Biochemist: The target is a four helix bundle protein from Bacteroidota: MNTERKEFIEQFQNRTKKLAIDVILFSKLLPKTEEATIMKRQLLRSATSVAANYRAACRARSSAEFHSKISIVIEEADETLFWLELLEESGTTSRETASHLMKEATEILSVMAKARKNTTR

The starting minibinder is: MKLTLKLATKLLLFFARRLGRRDKDVGDEFERIAREFINEAEGAGNDRPIISDDYANRLVKVVDDARDAGKISDDQADEAKELLQMLR

Predicted starting complex, target first:
Amino acid sequence: MNTERKEFIEQFQNRTKKLAIDVILFSKLLPKTEEATIMKRQLLRSATSVAANYRAACRARSSAEFHSKISIVIEEADETLFWLELLEESGTTSRETASHLMKEATEILSVMAKARKNTTR
Amino acid sequence: MKLTLKLATKLLLFFARRLGRRDKDVGDEFERIAREFINEAEGAGNDRPIISDDYANRLVKVVDDARDAGKISDDQADEAKELLQMLR
């Protein structure tokens, strides 16, 4: 793994951590209905998993390990986006409230898909 | 809760994939039943379907059998069943 890729990986670590923190703060605004509680729990799990697995990718010792961890990040970012969409479509949160998180999850997904494509196994 | 067919499809297929990461055959069987439900809703033109007891019980059976056989974790089984309730 070259120096430029290592620097990108490390800089992006802060971005994924910020997403997790922003999701935590957003979740405090959700109503305490049964369905919102279920969706909140899932959203928190997936968003924090993005950050945790990206951190693991930063510590990968091979391209194969990096590819494996990034694949998990992609899956968890897509799931984070799904839960935000469900919260919005169900009327549990507004589009205005959720939009920046949905945009950020989408961008992380896109960047990580490109990073995976550029990584040999 | 009444989801669009698009979101119900995403929910069910995400769960099939999550189960399949632990055991491929479990994920495949979950997906097969989920796609039967989805195809039926599409054929009926139902863009906000509610899962029937037949499909729900069949999906729960896949999950319970997999857990009992040690193919997926208790947490995965509980999570899948909790989320299936959102489709009812």

Structural biologist: All the structures and binding changes here are computed predictions, not measurements.

Biochemist: What does Lys10Ile do? In the binder's first helix, Lys10 lies against target Phe82 and forms a salt bridge with target Glu85.

Structural biologist: The mutant scores far below its parent, the starting design, and cannot be placed reliably on the target. A hydrophobic, beta-branched residue may suit this partly polar helical site poorly.

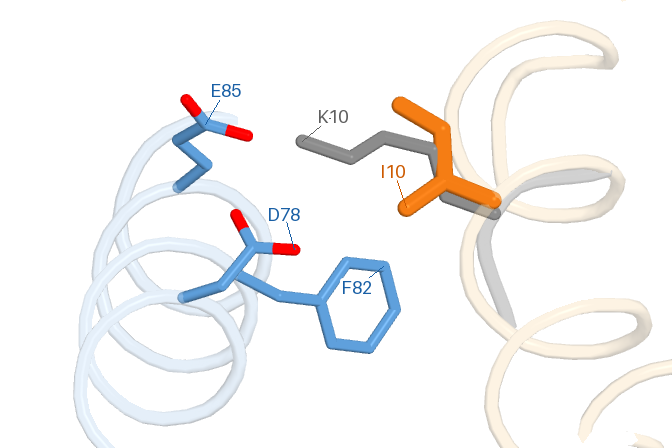
Lys10Ile overlaid on the parent's pose, with the old side chain gray, the new one orange, and target Asp78, Phe82 and Glu85 blue. Dashes in these pictures mark polar contacts in a single prediction; a bond that most other predictions lack is treated as absent in the text.

Biochemist: And Arg18Glu, along the same helix? Arg18 pairs with target Glu79 but sits near the target's positive Arg45.

Structural biologist: Computed binding drops sharply, leaving no trustworthy pose. Glutamate probably turns the attraction to target Glu79 into repulsion.

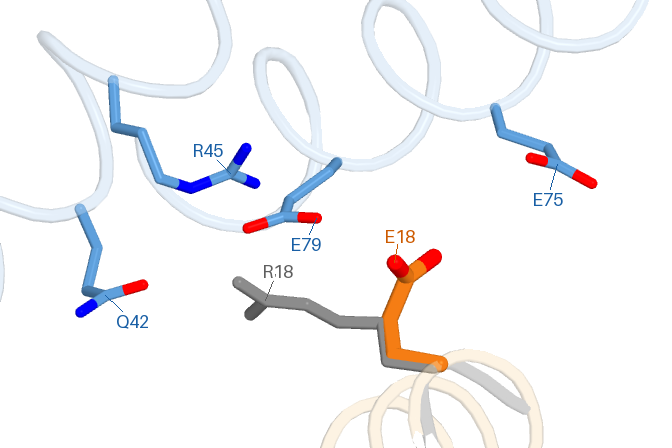
Arg18Glu overlaid on the parent's pose, near target Arg45, Glu75 and Glu79.

Biochemist: In the binder's fourth helix, Glu82 touches target Ile38 and forms a salt bridge with Arg41. What about Glu82Gln?

Structural biologist: It scores about level with the parent. Glutamine keeps the Ile38 contact and hydrogen-bonds to Arg41, so the charge seems dispensable.

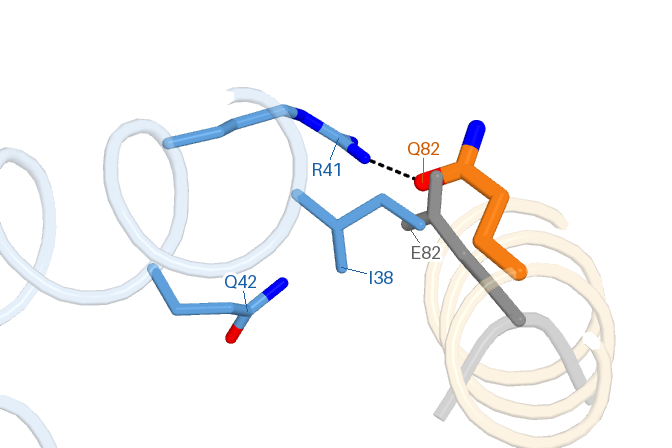
Glu82Gln with target Ile38, Arg41 and Gln42.

Biochemist: Leu3, in a binder loop, rests on target Leu86. How does Leu3Tyr fare?

Structural biologist: Computed binding is essentially unchanged. Tyrosine meets target Glu35 and Ser90 instead. Some packing is gained elsewhere, but binder Arg21 loses its salt bridge to target Glu75, so the changes may cancel.

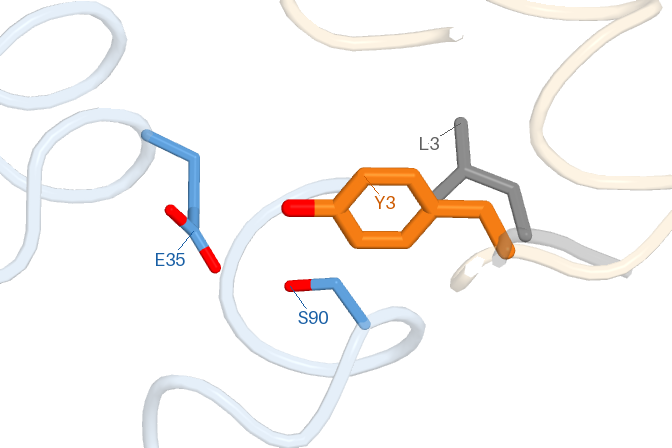
Leu3Tyr near target Glu35 and Ser90, with the parent overlaid on the new pose.

Biochemist: The binder's own Glu79, in the fourth helix, hydrogen-bonds to target Gln42. What happens with Glu79Tyr?

Structural biologist: The modelled interaction is about as strong as before. Tyrosine lies against target Gln42 and hydrogen-bonds to target Glu79, while binder Lys10 and Glu82 lose packing, perhaps offsetting that.

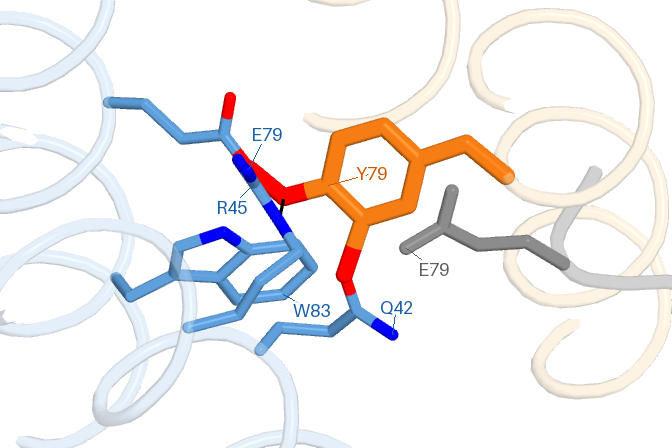
Glu79Tyr with target Gln42, Arg45, Glu79 and Trp83.

Biochemist: Back at the loop leucine that touches target Leu86, what does Leu3Phe do?

Structural biologist: It scores above the parent and takes its place. The contacts don't explain why: the ring only grazes target Glu35, and binder Lys10 comes off target Phe82.

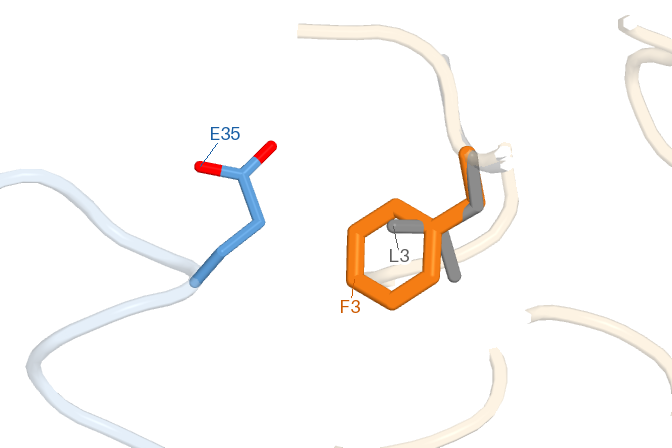
Leu3Phe near target Glu35, with the previous parent overlaid on the new pose.

Biochemist: In this parent, binder Lys10 pairs with target Glu89. What about Lys10Glu?

Structural biologist: Computed binding holds steady. Glutamate sits near the like-charged Glu89, but binder Lys6 takes over the salt bridge. Considering the isoleucine mutant too, position 10 may need polarity or helix compatibility more than positive charge, though the parents differ.

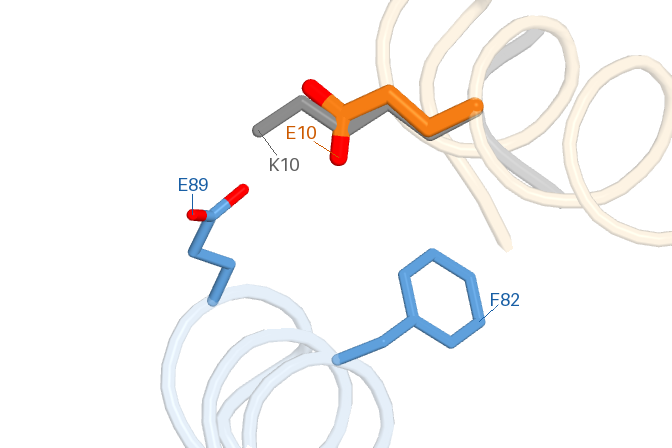
Lys10Glu with target Phe82 and Glu89.

Biochemist: Binder Glu79 now only brushes target Gln42. How does Glu79Arg compare?

Structural biologist: The modelled interaction gets stronger, and the replacement is kept. Arginine hydrogen-bonds to Gln42, forms a salt bridge with target Glu79 and lies along target Arg45 despite their shared charge. Binder Arg18 also shifts away from Arg45 toward target Glu75. A better charge match with this acidic patch is the likely reason.

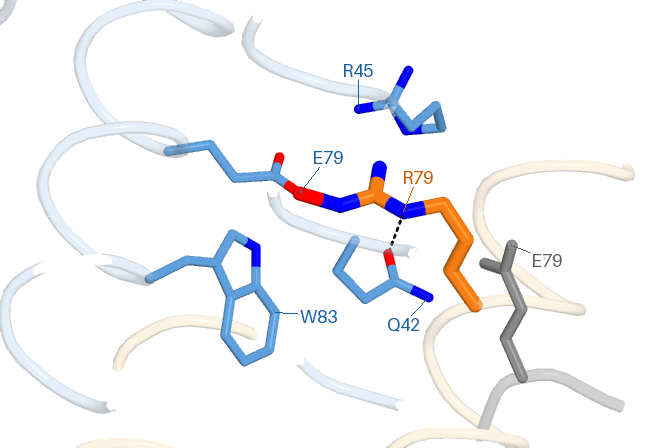
Glu79Arg with target Gln42, Arg45, Glu79 and Trp83.

Biochemist: Phe14, in the binder's first helix, presses against target Glu79 and Phe82. What does Phe14Leu do?

Structural biologist: The mutant falls far below the parent, with no dependable placement on the target. Leucine is still hydrophobic, so the ring's size and flat face probably matter.

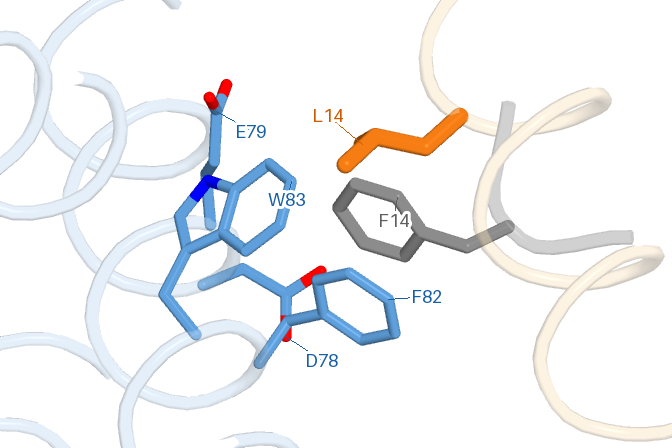
Phe14Leu with target Asp78, Glu79, Phe82 and Trp83.

Biochemist: And Met86Leu in the fourth helix, where the methionine contacts target Ile38 and Met39?

Structural biologist: Computed binding goes up, making this the new parent. Leucine keeps both contacts and adds target Glu35 and Trp83, while binder Phe3 reaches target Leu86. The branched side chain seems to fill this largely hydrophobic site better.

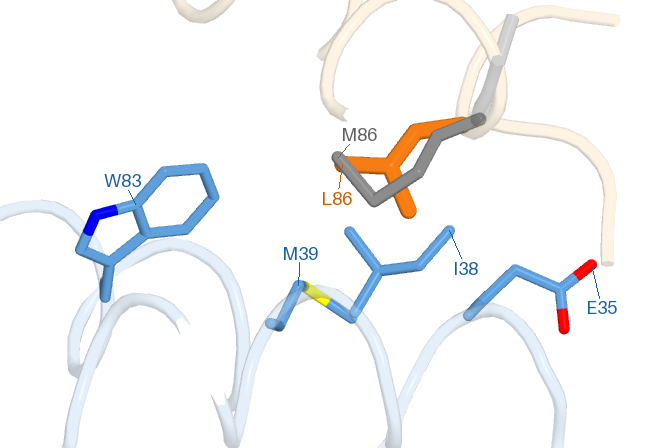
Met86Leu with target Glu35, Ile38, Met39 and Trp83.

Biochemist: With that leucine among target Glu35, Ile38, Met39 and Trp83, what follows from Leu86Ser?

Structural biologist: The modelled interaction weakens, so leucine stays. Of those partners, serine retains only Ile38. It is presumably too small and polar to cover the patch.

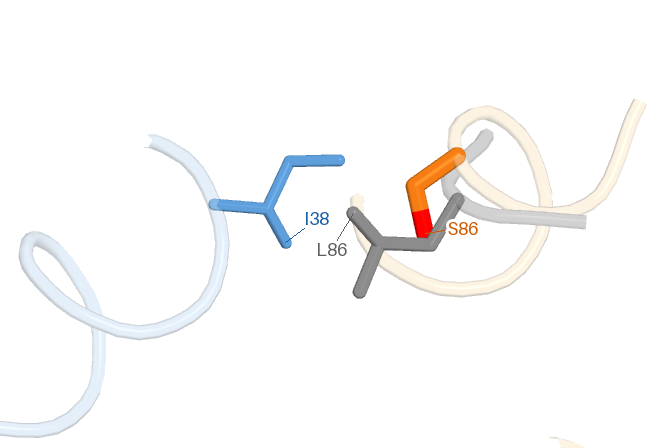
Leu86Ser near target Ile38, with the parent overlaid on the new pose.

Biochemist: Leu7, in the binder's first helix, sits against target Leu86, Glu89 and Ser90. What about Leu7Arg?

Structural biologist: Computed binding goes down steeply. Arginine still touches Glu89 and Ser90, and hydrogen-bonds to the Glu89 backbone, but it loses target Leu86. The polar bond apparently cannot make up for that hydrophobic contact.

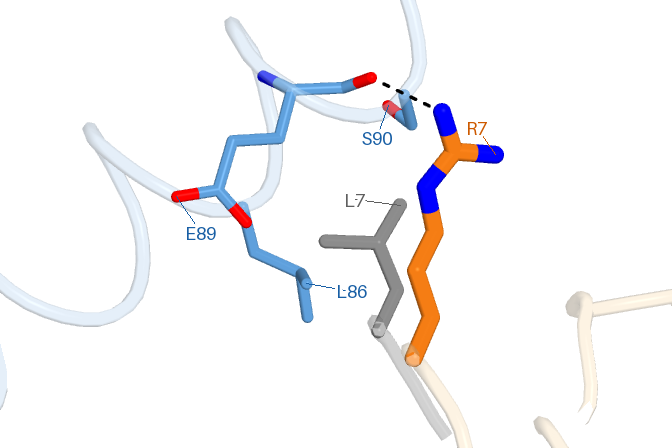
Leu7Arg with target Leu86, Glu89 and Ser90.

Biochemist: Binder Arg18 now touches target Glu75, hydrogen-bonds to its backbone and pairs with target Glu79. How does Arg18Lys do?

Structural biologist: It roughly ties with the parent, which keeps arginine. Lysine gives up Glu75 but preserves the salt bridge. Together with the glutamate mutant, that suggests positive charge is what counts here.

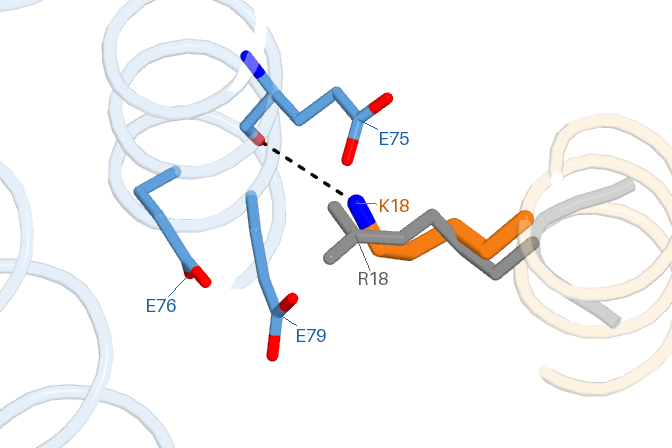
Arg18Lys with target Glu75, Glu76 and Glu79.

Biochemist: Binder Phe3 now lies against target Met39 and Leu86. What does Phe3Val do?

Structural biologist: That mutant scores below the parent. Valine makes no lasting contact with the target, and binder Leu86 loses target Met39. Valine is probably too short to reach across from the loop.

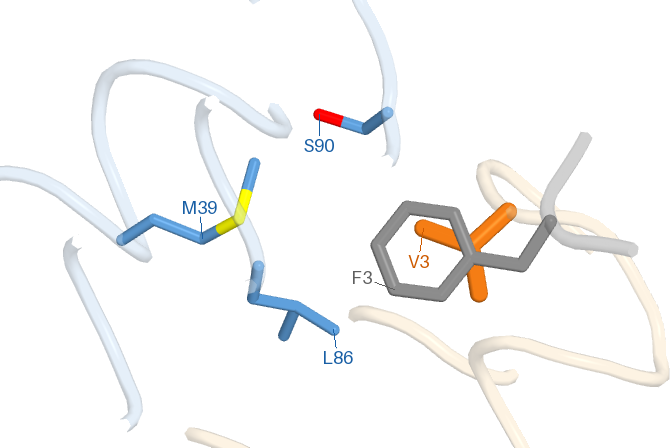
Phe3Val with target Met39, Leu86 and Ser90.

Biochemist: What about Glu82Asn? Binder Glu82 currently touches target Ile38, pairs with Arg41 and hydrogen-bonds to Gln42.

Structural biologist: Computed binding hardly moves, and glutamate stays. Asparagine merely skims Ile38, so, as glutamine also suggests, this position seems to contribute less than its contacts imply.

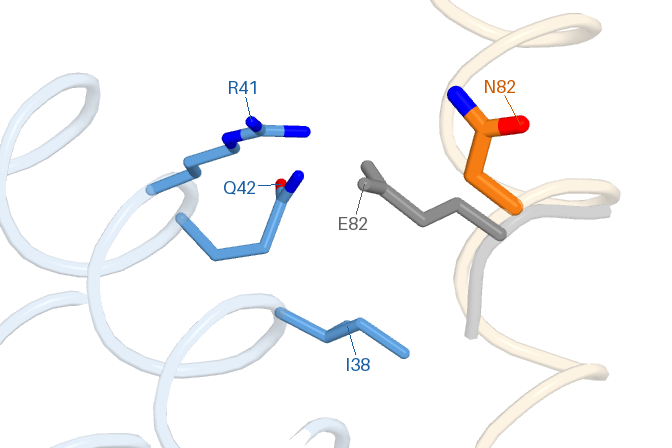
Glu82Asn with target Ile38, Arg41 and Gln42.

Biochemist: Next door, binder Leu83 rests on target Trp83. What happens with Leu83Ala?

Structural biologist: The modelled interaction gets much stronger, and the replacement is kept. Alanine still touches Trp83. Binder Arg79 gains a salt bridge with target Glu76 and now hydrogen-bonds to target Gln42 through backbone instead. The smaller side chain may let the fourth helix settle more comfortably against the bulky tryptophan.

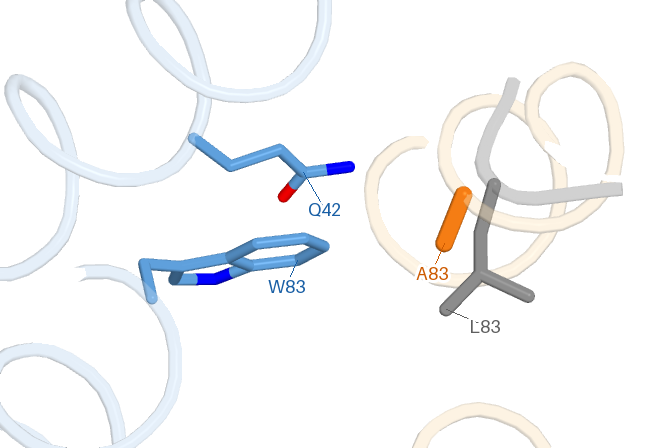
Leu83Ala with target Gln42 and Trp83.

Biochemist: Which design comes out best overall?

Structural biologist: The one combining Leu3Phe, Glu79Arg, Leu83Ala and Met86Leu. It scores far above the start, and its interface is predicted with confidence: MKFTLKLATKLLLFFARRLGRRDKDVGDEFERIAREFINEAEGAGNDRPIISDDYANRLVKVVDDARDAGKISDDQADRAKEALQLLR

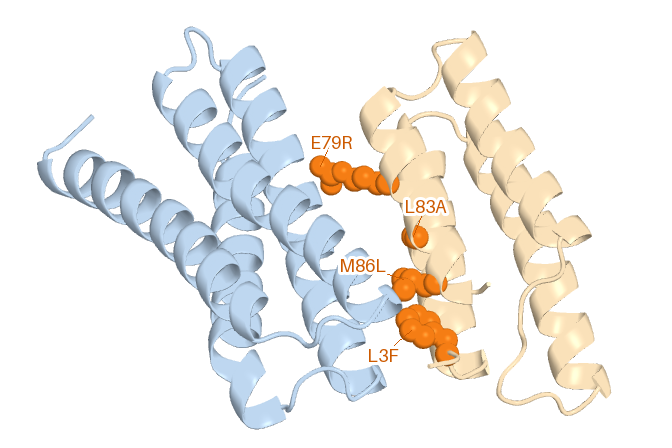
The whole final complex, with the target pale blue, the binder pale orange and the side chains that differ from the start as orange spheres.

Biochemist: So what does this target want from a binder?

Structural biologist: The predictions favor well-fitted hydrophobic side chains over target Ile38, Met39, Phe82, Trp83 and Leu86. On the binder, that means phenylalanine at 3 and 14, leucine at 7 and 86, and a small alanine at 83, facing the tryptophan. They also favor positive charge at binder positions 18 and 79, opposite the target's acidic Glu75, Glu76 and Glu79. Arginine or lysine serves at 18, and arginine does best of those tried at 79.

Binder position 82 tolerates neutral polar residues, and 10 accepts either charge, at least with Lys6 nearby. The predictions argue against isoleucine at 10, arginine at 7, an acid at 18, and shrinking to valine at 3, leucine at 14 or serine at 86.